Target, a putative ModE-family transcriptional regulator from Rhizobiaceae (possibly one domain of it): MTRSSKTTIRIDLDNGVRLGPGKAQLLELIAEHGSIRAAGASIGMSYRRAWLLGDEINRMFKEPSIFTRHGGKSGGGAGLTEFGQELLSRYRRMEKASRDAMRADLDWLESNADPRFETTDKTTDA

Starting binder, an 83-residue minibinder: MNPNSPNTMPMVFLLDDGTILIVLYEFRTGIAEIYTAGGELLSQVQLMRGVEDNEELFERLMAQIFEAVREVDERLERRRRRQ

Folding the sequences together gives this model.
Amino acid sequence: MTRSSKTTIRIDLDNGVRLGPGKAQLLELIAEHGSIRAAGASIGMSYRRAWLLGDEINRMFKEPSIFTRHGGKSGGGAGLTEFGQELLSRYRRMEKASRDAMRADLDWLESNADPRFETTDKTTDA
Amino acid sequence: MNPNSPNTMPMVFLLDDGTILIVLYEFRTGIAEIYTAGGELLSQVQLMRGVEDNEELFERLMAQIFEAVREVDERLERRRRRQ
Repeated sequence: MTRSSKTTIRIDLDNGVRLGPGKAQLLELIAEHGSIRAAGASIGMSYRRAWLLGDEINRMFKEPSIFTRHGGKSGGGAGLTEFGQELLSRYRRMEKASRDAMRADLDWLESNADPRFETTDKTTDA
Repeated sequence: MNPNSPNTMPMVFLLDDGTILIVLYEFRTGIAEIYTAGGELLSQVQLMRGVEDNEELFERLMAQIFEAVREVDERLERRRRRQ
């Protein structure tokens, strides 16, 4: 019916930095929600996990990707630094480029998928 | 304190006036250090530890960190008013 295949990438740098769909999603959700707590909650991720994942991202590169606001009366929030916005943008471009390059292989996979396959209630990323 | 260590939780705070503060919290000691973007140490405080695997304790730690940042923010505001 639609181009429903989801293709993700993971880039493993030789120094151990790993950038994949989970970290990219957190960055995107922080930008969208303006809050680490709300970003995590939108995907069922605990406050602690969201913070620790965010702090890992901030250690991965020479510049931080995520900032936290500590503002007077309005309270706090979070957002992406200019570097974080660029990182997310480049990740999404790489993801699209890889999907575009694999179009024929993805078509083959989709044409051979069995529509009668039954999933479980607890399908997770593996 | 090593900001790249997995035993250290680095945080970047953006204050209302555009000032950037870097907070480094060390899980093993519970010590938080607050720096300017240029690397000047502004505050060092002992906070709670033993929070790594406990959601409620982690939230309490974060509240302590936010309070420590608030105190530094207020100190910086007082300095600016004197100038």

The site has two parts. The target's helices present R37, Y47, R48, W51, L52, D55, N58 and R59, while its strand from I66 to R69 runs into a loop at H70. The binder pairs its first strand with the target's strand and lays its first helix across Y47, W51 and H70. All structures and binding effects here are computed estimates that only experiments could confirm.

Each step is compared with the parent, the best design so far. Substitutions are always in the binder.

## Step 1

P10L, M11K, E55D and F66W together have a strongly unfavorable predicted effect on binding. Binder F66 lies against target W51 and T68, whereas the larger tryptophan meets H70 instead. K11 puts a charge beside target W51, L10 trades target R59 for a backbone hydrogen bond to target D55, and binder D55 forms a salt bridge with target R48. Poorer packing around W51 may be responsible.

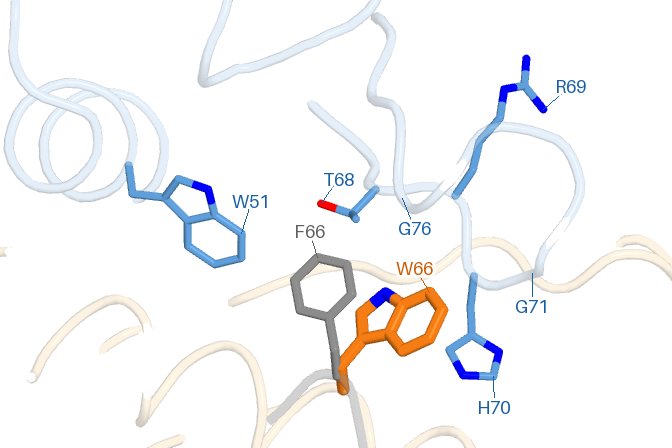
F66W near target W51, T68 and H70, with the old side chain gray, the new one orange and target residues blue. Only one of the repeated predictions is pictured each time, with dashes for its possible hydrogen bonds; the text follows the consensus of the predictions, so the two can differ.

## Step 2

Grafting P3W and V12Y onto the parent leaves its modelled grip about the same. Tyrosine keeps valine's contacts with target P64 and F67 and its backbone pairing with T68, so this strand position seems to have spare room. Loop position 3 only grazes target R59 either way.

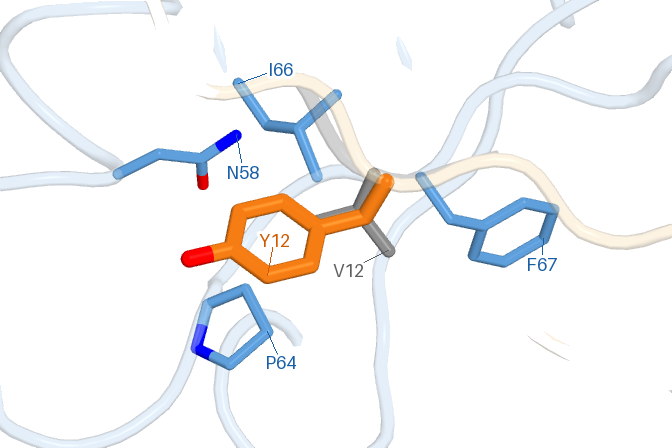
V12Y beside target P64 and F67.

## Step 3

With P3I, D16G, F27Y and R70L, the binder is predicted to bind much more loosely. Glycine gives up D16's contacts with target G71 and G72, and binder L14 loses its backbone bond to target H70. L70 still meets that histidine, while positions 3 and 27 stay peripheral. No single culprit emerges.

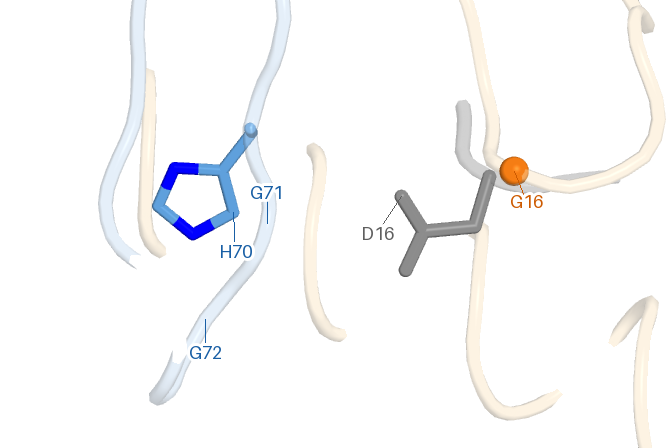
D16G by target H70, G71 and G72.

## Step 4

For F13V, L15A, D16Q and E59D, the prediction is sharply reduced binding. The F13 ring rests on target T68 and H70, which valine hardly reaches, a plausible cost. A15 loses a faint contact with target H70 and Q16 moves onto it. D59 keeps the salt bridge to target R37, so that bridge alone appears insufficient.

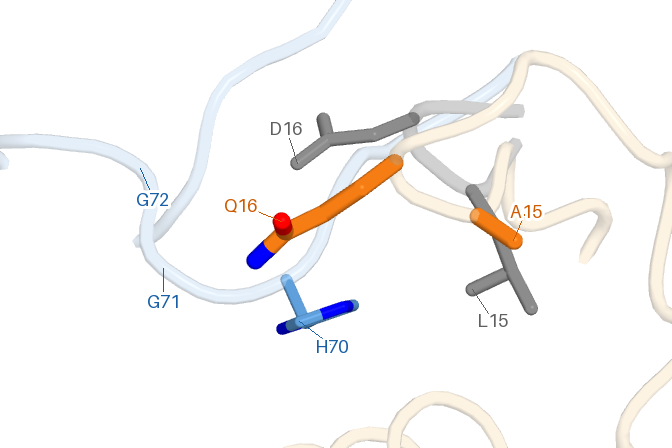
D16Q and L15A near target H70, G71 and G72.

## Step 5

F13L, E52W, M62I and V69Y are likely a major setback. Leucine at 13 leaves target H70 and only brushes T68, again suggesting that the aromatic ring matters. The other three positions retain their target partners, and W52 even adds contact with target L52.

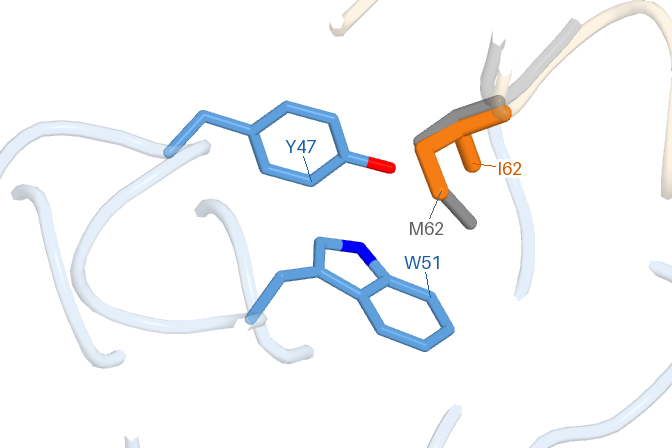
M62I against target Y47 and W51.

## Step 6

The computed effect of V12S and F27W is unfavorable. Serine preserves the strand pairing but no longer touches target F67, whose ring probably prefers a nonpolar neighbor. W27 settles against target L52, while binder F58 loses it, so either substitution could contribute.

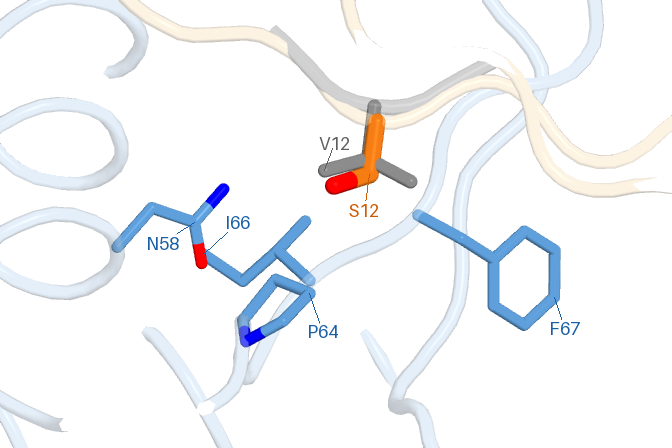
V12S beside target P64 and F67.

## Step 7

Adding D16S and D53Q leaves the predicted grip essentially unchanged. Serine lets go of target G71 and G72, so those contacts look dispensable. Glutamine drops D53's salt bridge to target R48, but binder E55 picks one up, perhaps compensating.

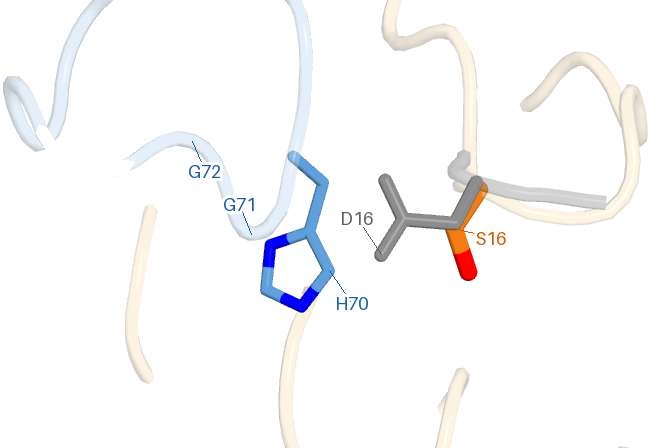
D16S by target H70, G71 and G72.

## Step 8

A binder carrying E59L and D73Q is expected to bind more loosely. Leucine still leans on target Y47 but cannot pair with the positive charge of R37. Q73 gains a hydrogen bond to target H70 as binder F13 slips off it. The missing salt bridge is a reasonable suspect.

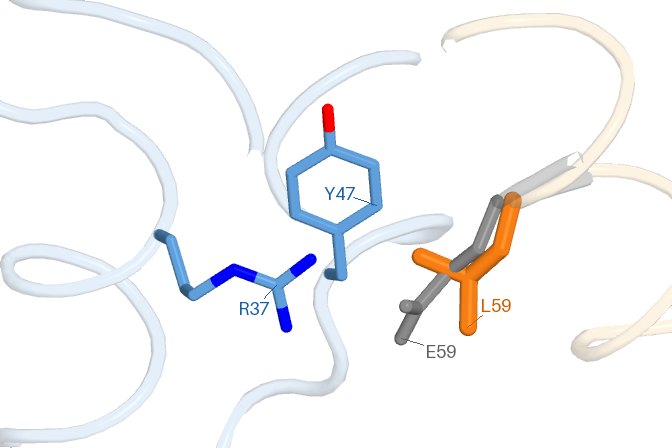
E59L facing target R37 and Y47.

## Step 9

With D16Q, F27G, V51D and D73Q, predicted binding falls steeply. The glutamines hydrogen-bond to target G71 and H70, but G27 and D51 lose light contacts with target L52 and R48, and binder F66 leaves target W51. The polar bonds may be a poor exchange for nonpolar packing.

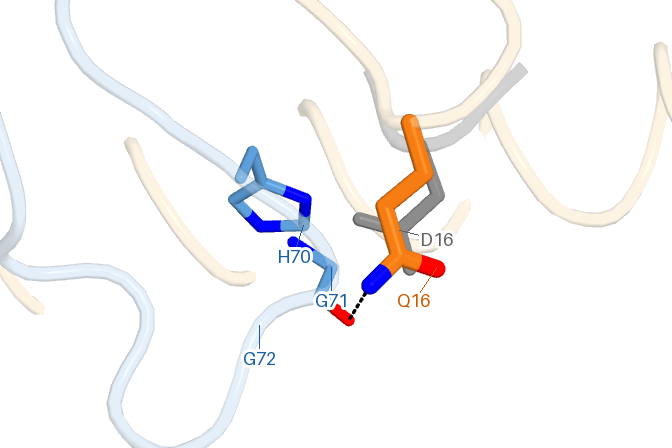
D16Q near target H70, G71 and G72.

## Step 10

V12I, D16Y, F58Y and R70M are likely a severe setback. The variant cannot be placed reliably, so its contacts offer no explanation. In the parent, F58 nestles among target Y47, R48, W51 and L52, where an added hydroxyl might fit badly.

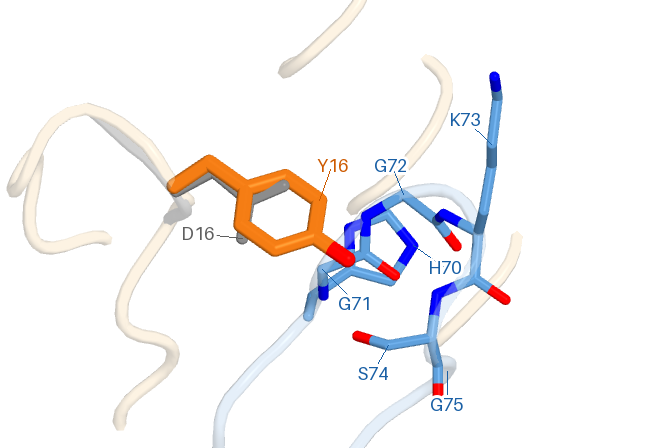
D16Y, laid onto the parent's pose, near target H70 through G75.

## Step 11

E55D, E59L, M62L and R70E have a markedly unfavorable computed effect. Binder D55 touches target R48 but lacks glutamate's hydrogen bonds to it and S46. L59 forfeits the bridge to target R37, and E70 nearly leaves target H70. L62 keeps its partners, yet binder F13, F58 and F66 all lose packing, suggesting widespread loosening.

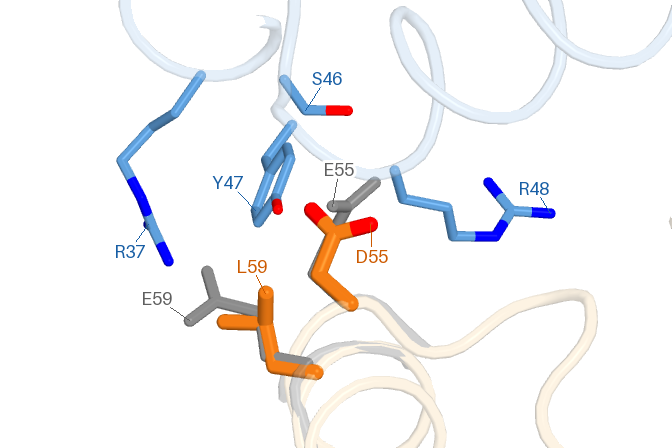
E55D and E59L near target R37, S46, Y47 and R48.

## Step 12

Introducing L14N, E55G, E59Q and R70H greatly loosens the modelled grip. The pose shifts, and polar N14 sits by target P64 instead of F67. G55 abandons target S46 and R48, while neutral Q59 touches target R37 without a salt bridge. The new histidine still meets the target's H70. Several anchors change at once, which may explain the slippage.

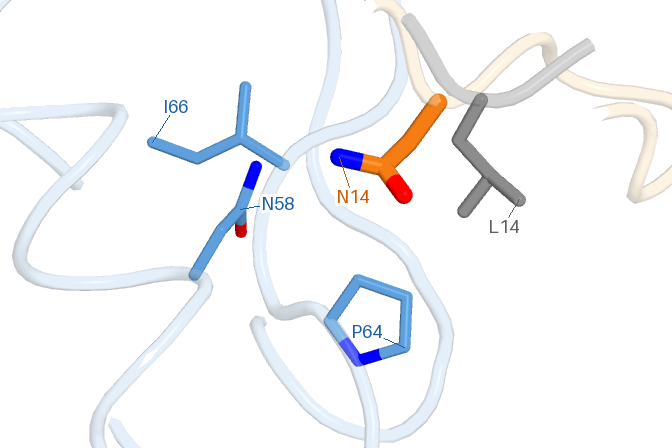
L14N near target N58, P64 and I66, with the old binder laid onto the new pose.

## Step 13

The L14F and E59N variant is predicted to bind less tightly. Phenylalanine keeps target F67 and adds R69, though the backbone bond to H70 goes. Short, neutral N59 scarcely reaches target R37 or Y47, which again points to a role for the acid.

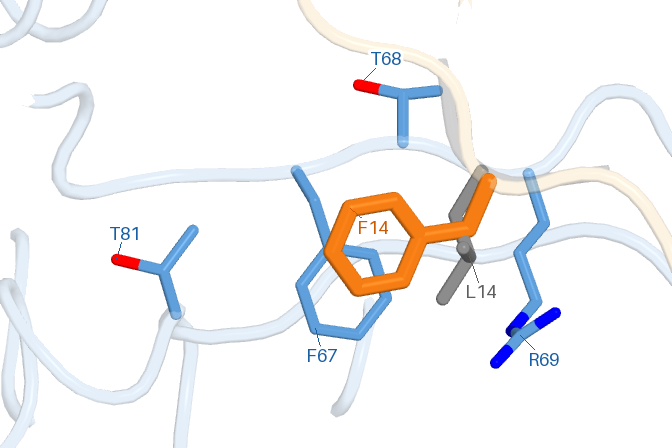
L14F beside target F67, T68 and R69.

## Step 14

For L14Y and M62R, the prediction is far weaker binding. No trustworthy pose emerges, so the cause is uncertain. Arginine would bring a charge to where methionine lies against target Y47 and W51, and tyrosine might crowd the paired strands.

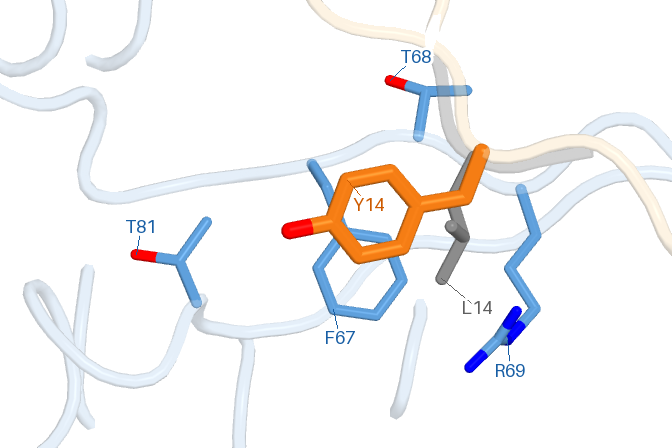
L14Y near target F67, T68 and R69.

## Step 15

M9L, P10Y, M48E and E55D are likely an improvement. Unlike proline, Y10 has a backbone NH to donate, and its backbone bonds to target D55 while the residue rests against N58 and R59. Binder D55 forms a salt bridge with target R48, L9 keeps its contact with target D55, and E48 stays off the interface.

Both new bonds also appear in step 1, so they guarantee nothing, and the credit cannot be divided. All four substitutions carry forward into the new parent.

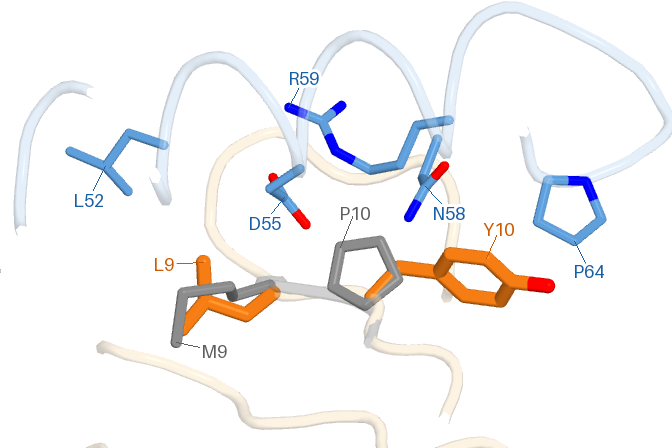
P10Y and M9L near target D55, N58 and R59.

## Step 16

The predicted effect of S5Y, P6Q, F13L and F66T is strongly unfavorable. Positions 5 and 6 remain marginal, but L13 only skims target T68 and H70, and small, polar T66 loses target W51 and T68. Removing both rings probably leaves this surface poorly covered.

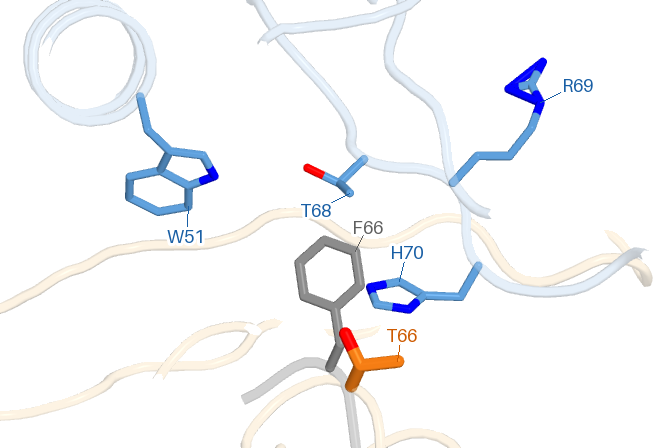
F66T near target W51, T68 and H70.

## Step 17

Grafting S5V and V12M onto the parent makes little difference to its computed grip. Methionine keeps valine's contacts and extends to target T81, while V5 brushes target L52. Position 12 again accepts a larger side chain without evident gain.

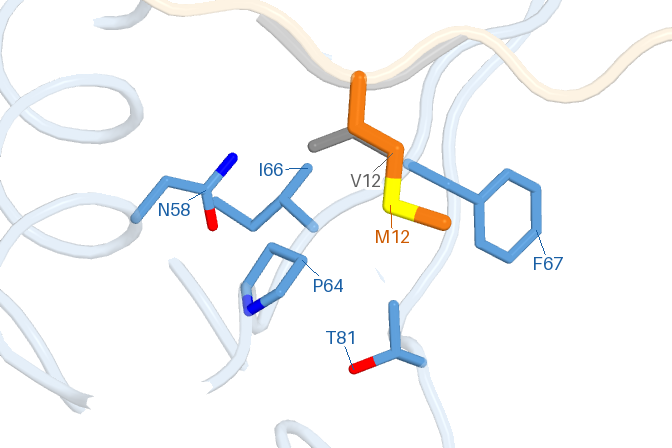
V12M beside target P64, F67 and T81.

## Step 18

With P3R and E52R, the binder is predicted to bind more tightly. Where proline grazes target R59, R3 hydrogen-bonds to the backbone of target K62, and binder N4 gains a backbone bond to R59. Position 52 keeps its backbone bond to target R48 despite the charge reversal. The gain may therefore come from the anchored N-terminal loop. Both substitutions join the parent.

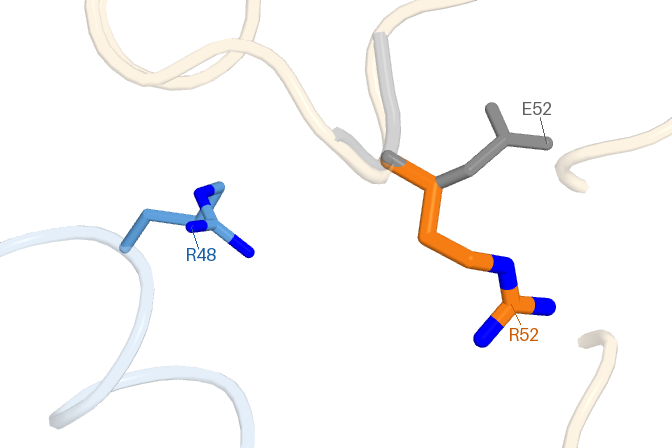
E52R next to target R48.

## Step 19

For P6E and E59F, the prediction is reduced binding. Phenylalanine touches target R37 and Y47 but cannot form the salt bridge, so bulk seems a poor replacement for charge. E6 stays marginal, although nearby binder N4 loses its bond to target R59 as T8 gains one.

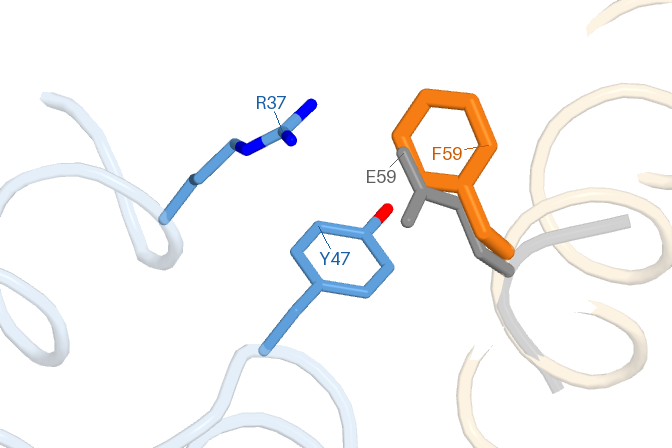
E59F facing target R37 and Y47.

## What the predictions favor

The best design adds P3R, M9L, P10Y, M48E, E52R and E55D to the starting binder. It has a confidently modelled interface and is predicted to bind better than the start.

Final sequence: MNRNSPNTLYMVFLLDDGTILIVLYEFRTGIAEIYTAGGELLSQVQLERGVRDNDELFERLMAQIFEAVREVDERLERRRRRQ

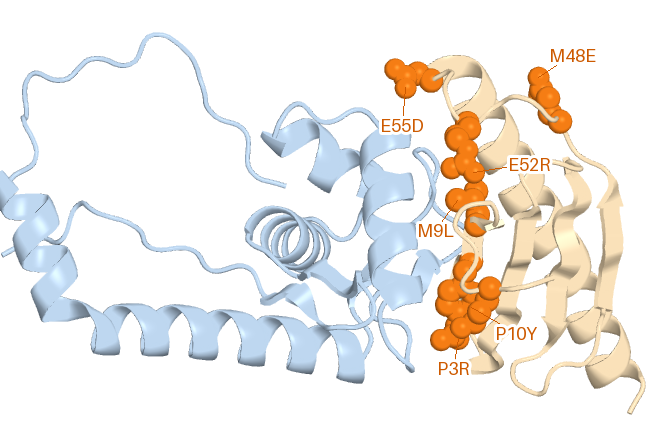
The final complex, with the target pale blue, the binder pale orange and the changed side chains as orange spheres.

The predictions favor a binder strand paired with target T68, with nonpolar side chains at 12 and 14 against target F67 and a ring at 13 over target T68 and H70. Valine, methionine and tyrosine all serve at 12. On the binder helix, they favor F58, M62 and F66 covering the patch around target Y47 and W51, flanked by acids at 55 and 59 for target R48 and R37. Y10 and R3 extend the interface toward target N58, R59 and K62.

Designs are predicted to fare worse when they shrink the rings at 13 or 66, put charge against target W51, place small polar residues against target F67, or replace E59. Every substitution here comes with others, so these preferences are inferences from combinations.